Interviewer: The target is a Rieske domain-containing protein, and we follow a minibinder designed against it. Every effect on binding described here is predicted by computation; none has been measured.

Target sequence: MSTGHRDVVVAGLADLRERERVVVEVDGLELGVYLHAGEVRAWHNVCPHQGGPVCQGKIMPRTIQPLRDDRKSAGPAFHPADRNIVCPWHGFEFDILTGRHPAHSGVGLRPIPVRVEGDEVIVTI

Starting binder sequence: GRIFQLPENATEDEAIDKLLELARKYPFTDPLTVEVPSGDYIYSYVLRREGDLLLLETYKMPRQ

Predicted starting complex, target first:
Amino acid sequence: MSTGHRDVVVAGLADLRERERVVVEVDGLELGVYLHAGEVRAWHNVCPHQGGPVCQGKIMPRTIQPLRDDRKSAGPAFHPADRNIVCPWHGFEFDILTGRHPAHSGVGLRPIPVRVEGDEVIVTI
Amino acid sequence: GRIFQLPENATEDEAIDKLLELARKYPFTDPLTVEVPSGDYIYSYVLRREGDLLLLETYKMPRQ
């Protein structure tokens, strides 16, 4: 089985833009393809925690708590741009663009190379 | 990012105090993380700097 050497069209760009994410299977490899902030990413659909189907999880704004000068929280808020993929099994979170857990930079999703050519979204397997 | 450990069952307030102490000691370009083991979980308190703001994030992970 060839990996990293075969290009496969997995979505139309317009469809991905409307849906934000598609989950596809290519030669037994299940992956999620995301469009966020004009950038395209593809992640292996396996949570590094225990193998859950991470790409079927919700895309949520990153929850933040701005701290005041007196160290007290100003209450919870959502980051205006940052989004996390939340694994449906145990709630592990990964930045949609970097694939890394925000609290543990050594923990992350496996990237799949992806690009856009015209209206086609193409992964390299 | 730097990860610092606190004792079992340290409180959120203690984690925030540690993060603020570390932020005063060290300029940082990556987030600071304080971990607190508590029961079956590790609680992670993350401090990021964005402009003039300090942003706290909280995560809970199963203990392994």
């Amino acid at each position: 089985m060839s990996t990293g050497h075969r290009d496969v069209v997995v979505a139309g760009l317009a469809d991905l833009r409307e849906r934000e994410r598609v989950v596809v299977e290519v030669d037994g490899l299940e992956l999620g393809v995301y469009l966020h902030a004009g950038e395209v990413r593809a992640w292996h659909n396996v949570c590094p925690h225990q193998g859950g189907p991470v790409c079927q999880g919700k895309i949520m704004p990153r929850t933040i708590q701005p701290l005041r000068d007196d160290r007290k929280s100003a209450g919870p808020a959502f980051h205006p741009a940052d989004r996390n993929i939340v694994c449906p099994w145990h709630g592990f979170e990964f930045d949609i663009l970097t694939g890394r857990h925000p609290a543990h930079s050594g923990v992350g999703l496996r990237p799949i190379p992806v690009r856009v050519e015209g209206d086609e979204v193409i992964v390299t397997i | 990012g730097r990860i610092f450990q606190l004792p079992e069952n340290a409180t959120e307030d203690e984690a925030i105090d540690k993060l603020l102490e570390l932020a005063r000691k060290y300029p940082f370009t990556d987030p600071l993380t304080v971990e607190v083991p508590s029961g079956d979980y590790i609680y992670s308190y993350v401090l990021r700097r964005e402009g003039d703001l300090l942003l706290l994030e909280t995560y809970k992970m199963p203990r392994q």

The first variant carries L55Q + Q64R, on strand 4 and in the C-terminal loop of the binder. How does it compare with the starting design, which is the first parent?

Designer: The modelled interface deteriorates, so the starting design remains the parent. In the parent, binder L55 packs against target I64 and P66; Q55 keeps only the contact with I64. At the chain end, R64 grazes target H49 much as Q64 did. Elsewhere, binder E50 loses its hydrogen bond to target H79. A likely reason is that a polar glutamine suits the greasy I64 and P66 pair less well than leucine, though the two edits can't be separated.

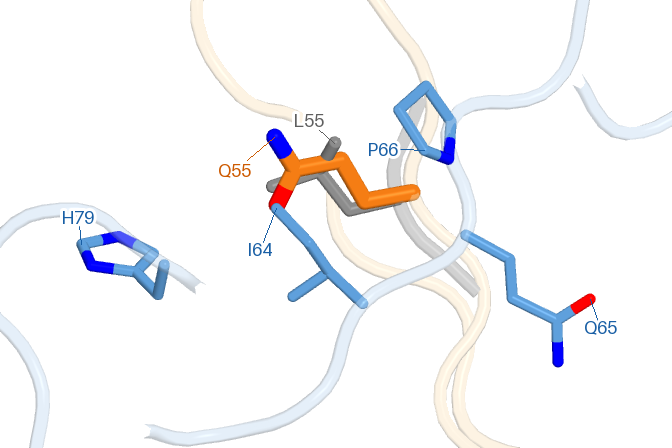
L55Q on the binder, with the old side chain in gray, the new one in orange and target residues I64, Q65, P66 and H79 in blue. Throughout, dashed lines are the polar contacts of just the one model drawn; the discussion ignores those that don't recur across predictions.

Interviewer: Starting again from that same parent, the next variant combines S44Q on strand 3 with L54I on strand 4. What happens?

Designer: This time the modelled interface improves, and the variant becomes the new parent. Binder S44 only grazes target A103, whereas Q44 packs against it. At position 54, the backbone keeps its hydrogen bonding with the backbone of target L67, and the isoleucine side chain now also packs on L67. The longer side chain at 44 probably helps by covering more of the target, but the edits arrive together and share the credit. There is a cost too: binder Y59 loses its contact with A103.

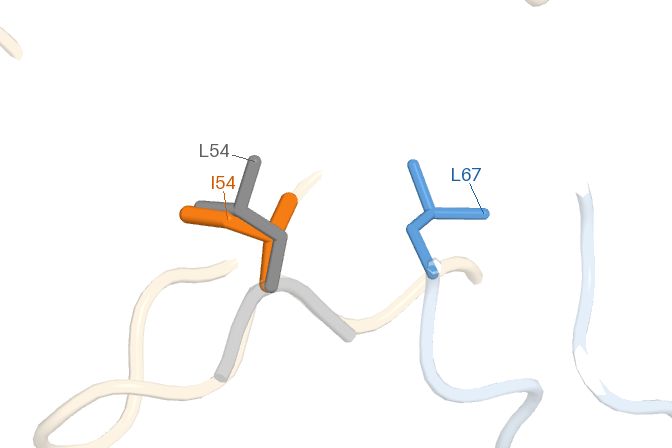
L54I on the binder, beside target residue L67.

Interviewer: P31F comes next, a single edit on strand 2. Does an aromatic residue belong there?

Designer: The modelled interface improves again, and F31 is carried forward. P31 has no steady contact with the target, while F31 packs on target A103. Nearby, binder Q44 now forms a hydrogen bond with target H101 and packs on it, and Y59 regains A103. The backbone hydrogen bond from binder G1 to target S105 disappears. Because this edit stands alone, the predicted gain is its own, and it plausibly comes from a large aromatic ring covering surface that proline leaves bare.

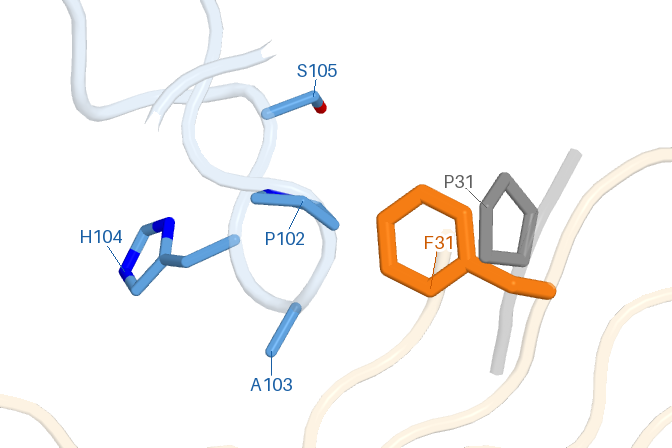
P31F on the binder, near target residues P102, A103, H104 and S105.

Interviewer: Staying on strand 2, E35L swaps an acid for a greasy side chain. How does that fare?

Designer: The modelled interface deteriorates badly, so E35 stays. That is a large effect for a residue that only brushes target H104, and L35 has no steady contact at all. The wider losses are more telling: binder Q44 drops both its hydrogen bond to H101 and its packing there, and binder E57 loses a salt bridge with target R62. Perhaps the negative charge at 35 matters beyond its one weak contact, but the contacts don't show how.

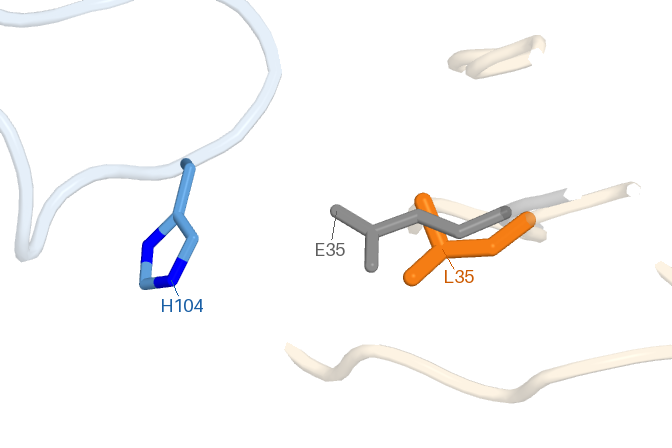
E35L on the binder, next to target residue H104.

Interviewer: Then T33L + L56Y, one edit on strand 2 and one on strand 4. What do those positions do, and what becomes of them?

Designer: Here the modelled interface deteriorates sharply, and the parent is unchanged. In the parent, the side chain of binder T33 hydrogen-bonds to the backbone of target A103. Binder L56 pairs backbone to backbone with target Q65 and packs on it. The variant has no reliably modelled position on the target, so its new contacts can't be read. One likely factor is that leucine's side chain can't make the hydrogen bond threonine makes; how much Y56 adds is unknown.

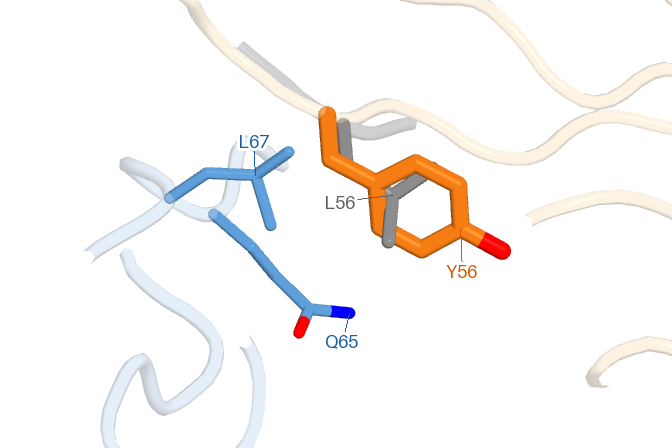
L56Y on the binder, facing target residues Q65 and L67.

Interviewer: The next variant is Q44P + V46L, both on strand 3. Can the strand take them?

Designer: Not according to the prediction: the modelled interface deteriorates by a wide margin, and Q44 and V46 remain. P44 still packs on target A103 but loses the hydrogen bond to target H101, as well as the packing there. L46 touches A103 just as V46 did. Some contacts are gained, including a hydrogen bond from binder E35 to target H104, yet they don't make up the difference. Proline's side chain has no group to hydrogen-bond with H101, which may be part of the reason.

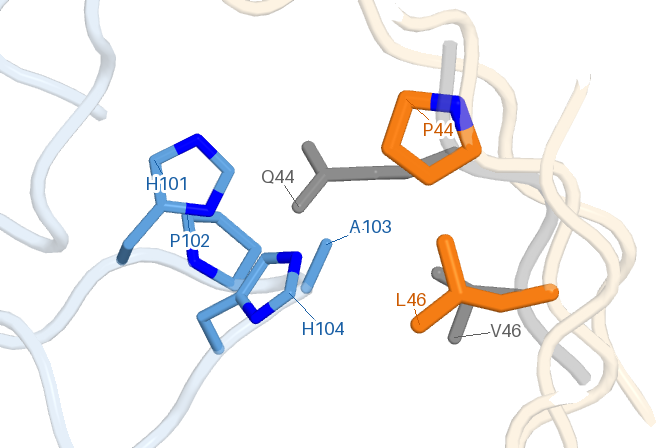
Q44P and V46L on the binder, around target residues H101, P102, A103 and H104.

Interviewer: R48N + L56G shortens two side chains, on strands 3 and 4. What is the result?

Designer: A large loss: the modelled interface deteriorates, and both original residues are kept. Binder R48 sits uncomfortably near target R62, since both are positive, but its side chain also hydrogen-bonds to the backbone of target P102. L56 has the pairing and packing with Q65 already described. The model doesn't place this variant with confidence, so no replacement contacts can be named. Glycine has no side chain to pack on Q65, which probably hurts, though the share owed to each edit is unclear.

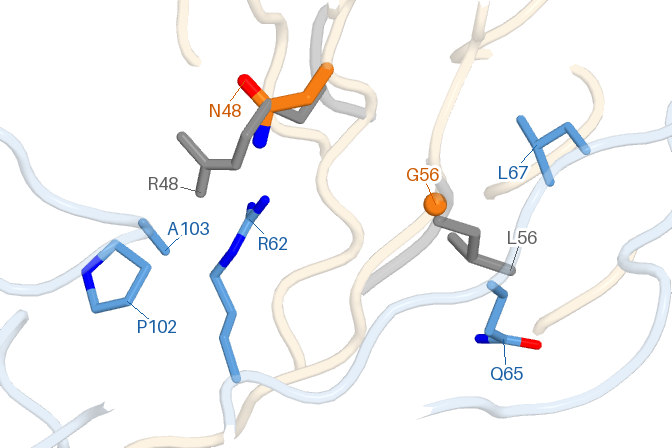
R48N and L56G on the binder, with target residues R62, Q65, L67, P102 and A103.

Interviewer: What about I54V + L56K, two edits on strand 4?

Designer: The modelled interface deteriorates, less drastically than in the previous variant, and the parent stands. V54 keeps the backbone hydrogen bonding with target L67 but loses the side-chain packing on it. K56 looks good on paper: it keeps the backbone pairing with Q65, adds a hydrogen bond to that residue and reaches L67. Binder D17 also gains a salt bridge with target R71. The smaller valine, covering less of L67, is one possible reason for the loss, but a cost from the lysine can't be ruled out.

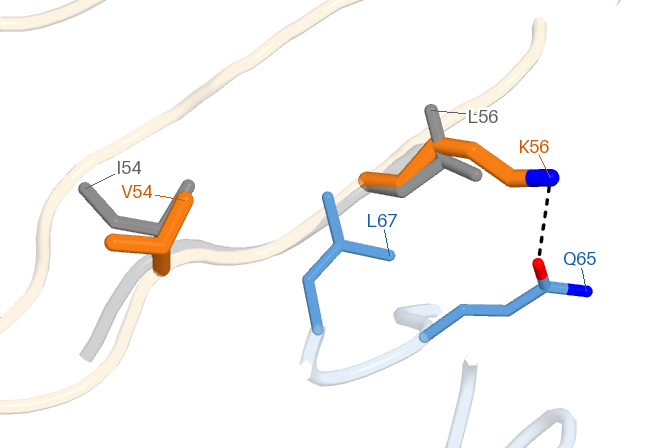
I54V and L56K on the binder, against target residues Q65 and L67.

Interviewer: L20I + M61Q pairs an edit on the helix with one on strand 4. Do the contacts change much?

Designer: Hardly at the edited positions, yet the modelled interface deteriorates and the parent is retained. I20 packs on target R71 as L20 did, and Q61 still packs on target F92 as M61 did. The losses lie elsewhere: binder Q44 gives up its hydrogen bond and packing with H101, and Y59 leaves A103. A polar glutamine may be a poorer partner than methionine for the aromatic F92, but the pair of edits leaves that unproven.

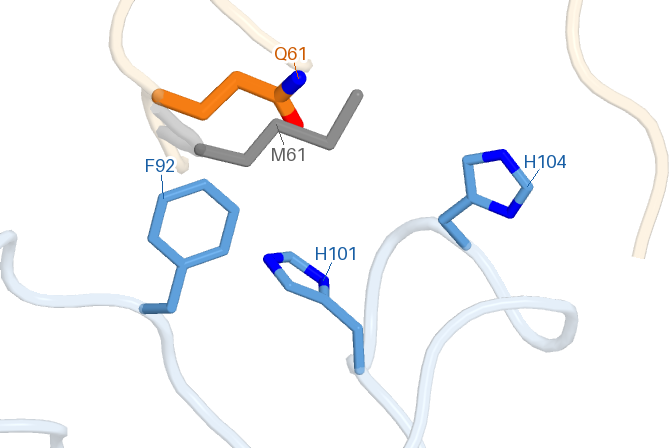
M61Q on the binder, by target residues F92, H101 and H104.

Interviewer: Now two loop edits, N9G + Q64L. What do they do?

Designer: The modelled interface improves, and this variant takes over as the parent. N9 has no steady contact with the target, and neither does G9. Position 64 changes character: Q64 has a backbone hydrogen bond to target H49, while L64 packs its side chain on H49, F92 and V107. Binder R63 takes up a backbone hydrogen bond to H49. Burying a greasy side chain against F92 and V107 is the likelier source of the gain, although no variant tests N9G by itself. The salt bridge between binder E57 and target R62 is lost along the way.

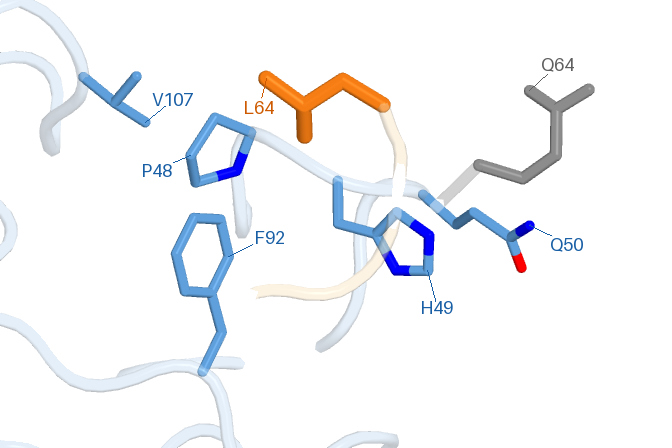
Q64L on the binder, near target residues P48, H49, Q50, F92 and V107.

Interviewer: With that parent, L20I returns, now joined by L56M. Does the new partner matter?

Designer: The modelled interface is essentially unchanged, so the parent is kept. L20 only grazes target L67 and R71 in this parent, and I20 has no steady contact. M56 preserves the backbone pairing and the packing on Q65, and also packs on L67. Methionine is similar to leucine in size and greasiness, which may be why position 56 appears to accept it.

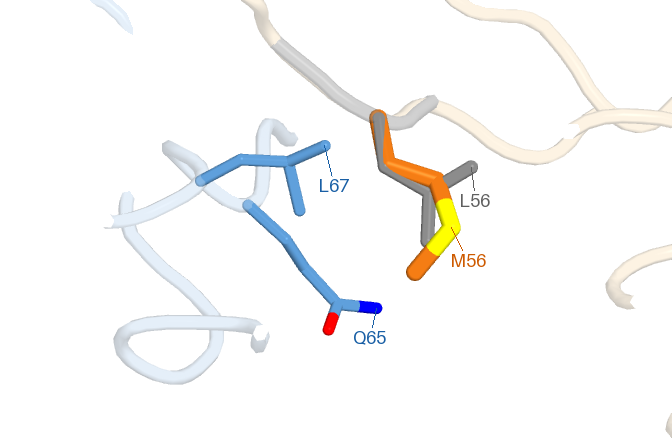
L56M on the binder, facing target residues Q65 and L67.

Interviewer: Y41E + R48Y changes two residues on strand 3. Would losing the positive charge near R62 help?

Designer: There is no sign of it: the modelled interface deteriorates heavily, and Y41 and R48 stay. Y41 merely brushes target H90, while R48 holds its side-chain hydrogen bond to the backbone of P102 despite the nearby R62. The variant isn't confidently placed on the target, so the contacts can't explain the fall or divide it between the edits.

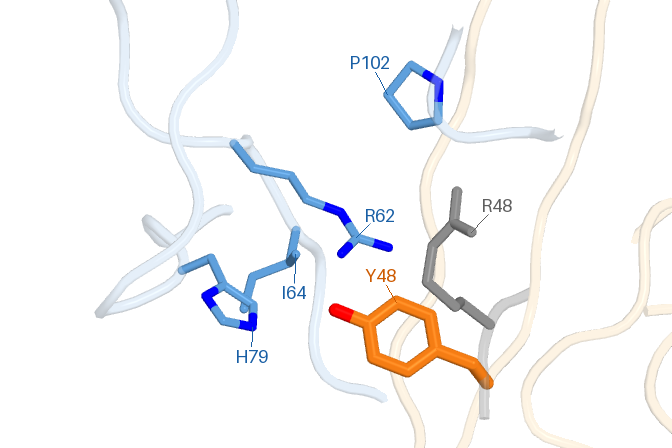
R48Y on the binder, among target residues R62, I64, H79 and P102.

Interviewer: Q44S + L64Q puts back the starting residues at two positions. What does the model make of that?

Designer: The modelled interface deteriorates, so Q44 and L64 are kept. S44 only skims target A103 and has lost the hydrogen bond to H101. Q64 recovers its backbone hydrogen bond to H49 but gives up the packing on H49, F92 and V107. New contacts with target R62, including a salt bridge from binder E50, don't compensate. Both replacements cover less of the target, a reasonable explanation for the pair, if not for either one alone.

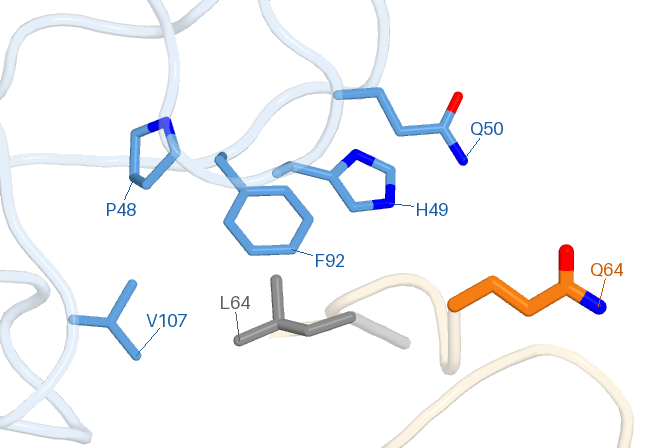
L64Q on the binder, close to target residues P48, H49, Q50, F92 and V107.

Interviewer: Q44H tests strand 3 with a single edit. Can histidine stand in for glutamine?

Designer: It can't in the model, where the interface deteriorates strongly and Q44 remains. H44 still packs on target A103 but has no hydrogen bond to H101. Binder F31 also loses A103, and binder P62 loses target H90. Two salt bridges to target R62 appear, from binder E50 and E57, without rescuing the variant. The lost hydrogen bond to H101 probably contributes, though it may not account for so large a drop.

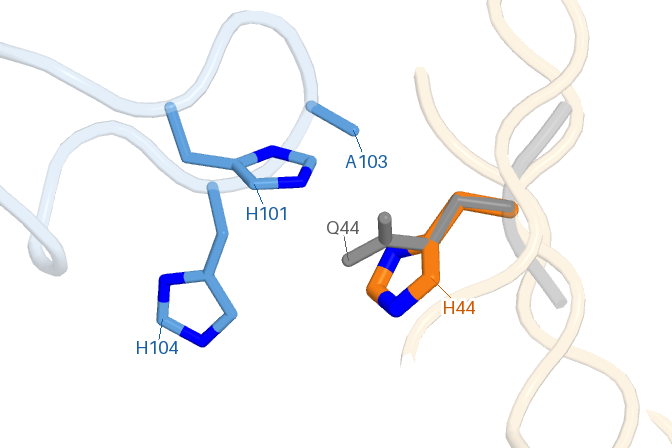
Q44H on the binder, beside target residues H101, A103 and H104.

Interviewer: F31N + E35I changes two strand 2 positions that have already come up. How does the combination do?

Designer: The modelled interface deteriorates severely, and the parent stays as it is. N31 trades packing on target A103 for a side-chain hydrogen bond to the backbone of P102. I35, like L35 before it, has no steady contact. Binder Q44 loses H101, and R48 exchanges its bond to the backbone of P102 for a salt bridge with target D82. Since E35L is very damaging on its own, losing the acid at 35 may explain much of this, leaving the effect of N31 uncertain.

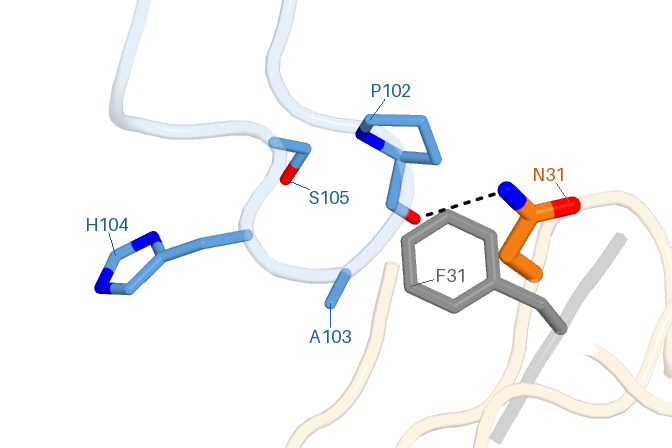
F31N on the binder, near target residues P102, A103, H104 and S105.

Interviewer: And R48G + M61F, on strands 3 and 4?

Designer: Again the modelled interface deteriorates by a large amount, and neither edit is kept. G48 has no side chain to hydrogen-bond with the backbone of P102, a probable part of the problem. M61 packs on target F92 in the parent; whether F61 does so can't be said, because the variant lacks a dependable modelled position.

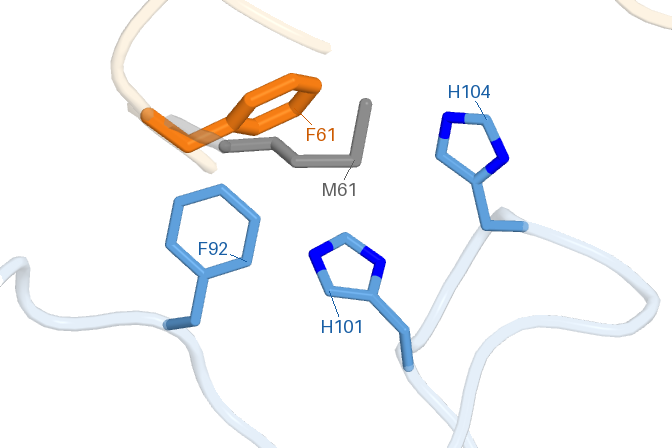
M61F on the binder, by target residues F92, H101 and H104.

Interviewer: Which design comes out best overall?

Designer: It is the parent reached with N9G + Q64L, which also carries S44Q, L54I and P31F. Its modelled interface improves greatly on that of the starting design.

Final binder sequence: GRIFQLPEGATEDEAIDKLLELARKYPFTDFLTVEVPSGDYIYQYVLRREGDLILLETYKMPRL

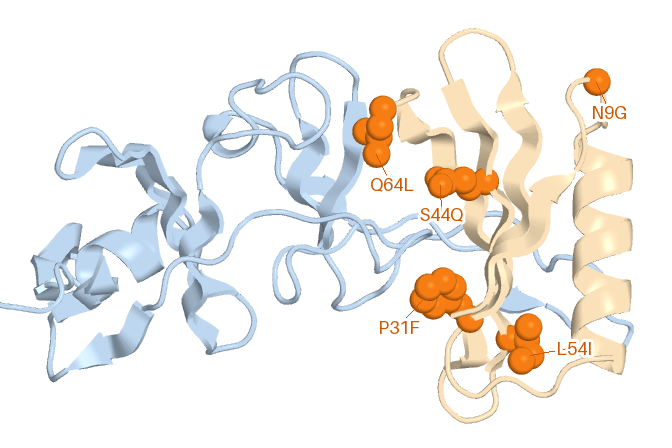
The whole final complex, with the target in pale blue, the binder in pale orange and the side chains that differ from the start shown as orange spheres.

Interviewer: So what does this target want from a binder?

Designer: The predictions favor three linked patches. Along target Q65 to L67, binder strand 4 pairs through its backbone at 54 and 56. Greasy side chains suit it: isoleucine at 54, leucine at 55, and leucine or methionine at 56. Glutamine at 55, and tyrosine, glycine or lysine at 56, all appear in weaker variants, but always alongside another edit.

Around target H101 to H104, the best-supported choices are F31, which packs on A103, and Q44, which also reaches H101. Histidine at 44 fails alone; proline and serine do so in company. T33 and R48 both hydrogen-bond to target backbone, and every variant that replaces either one is much worse, though never as a single edit. E35 should stay acidic, even though its contacts don't explain why.

By target H49, F92 and V107, the predictions favor a greasy L64 and probably M61. The advice, then, is to cover the nonpolar surface, keep the polar side chains that have a partner, and be wary of swapping them for greasy or shorter ones. A new contact alone is a poor guide: several weaker variants gain salt bridges or hydrogen bonds and still lose ground.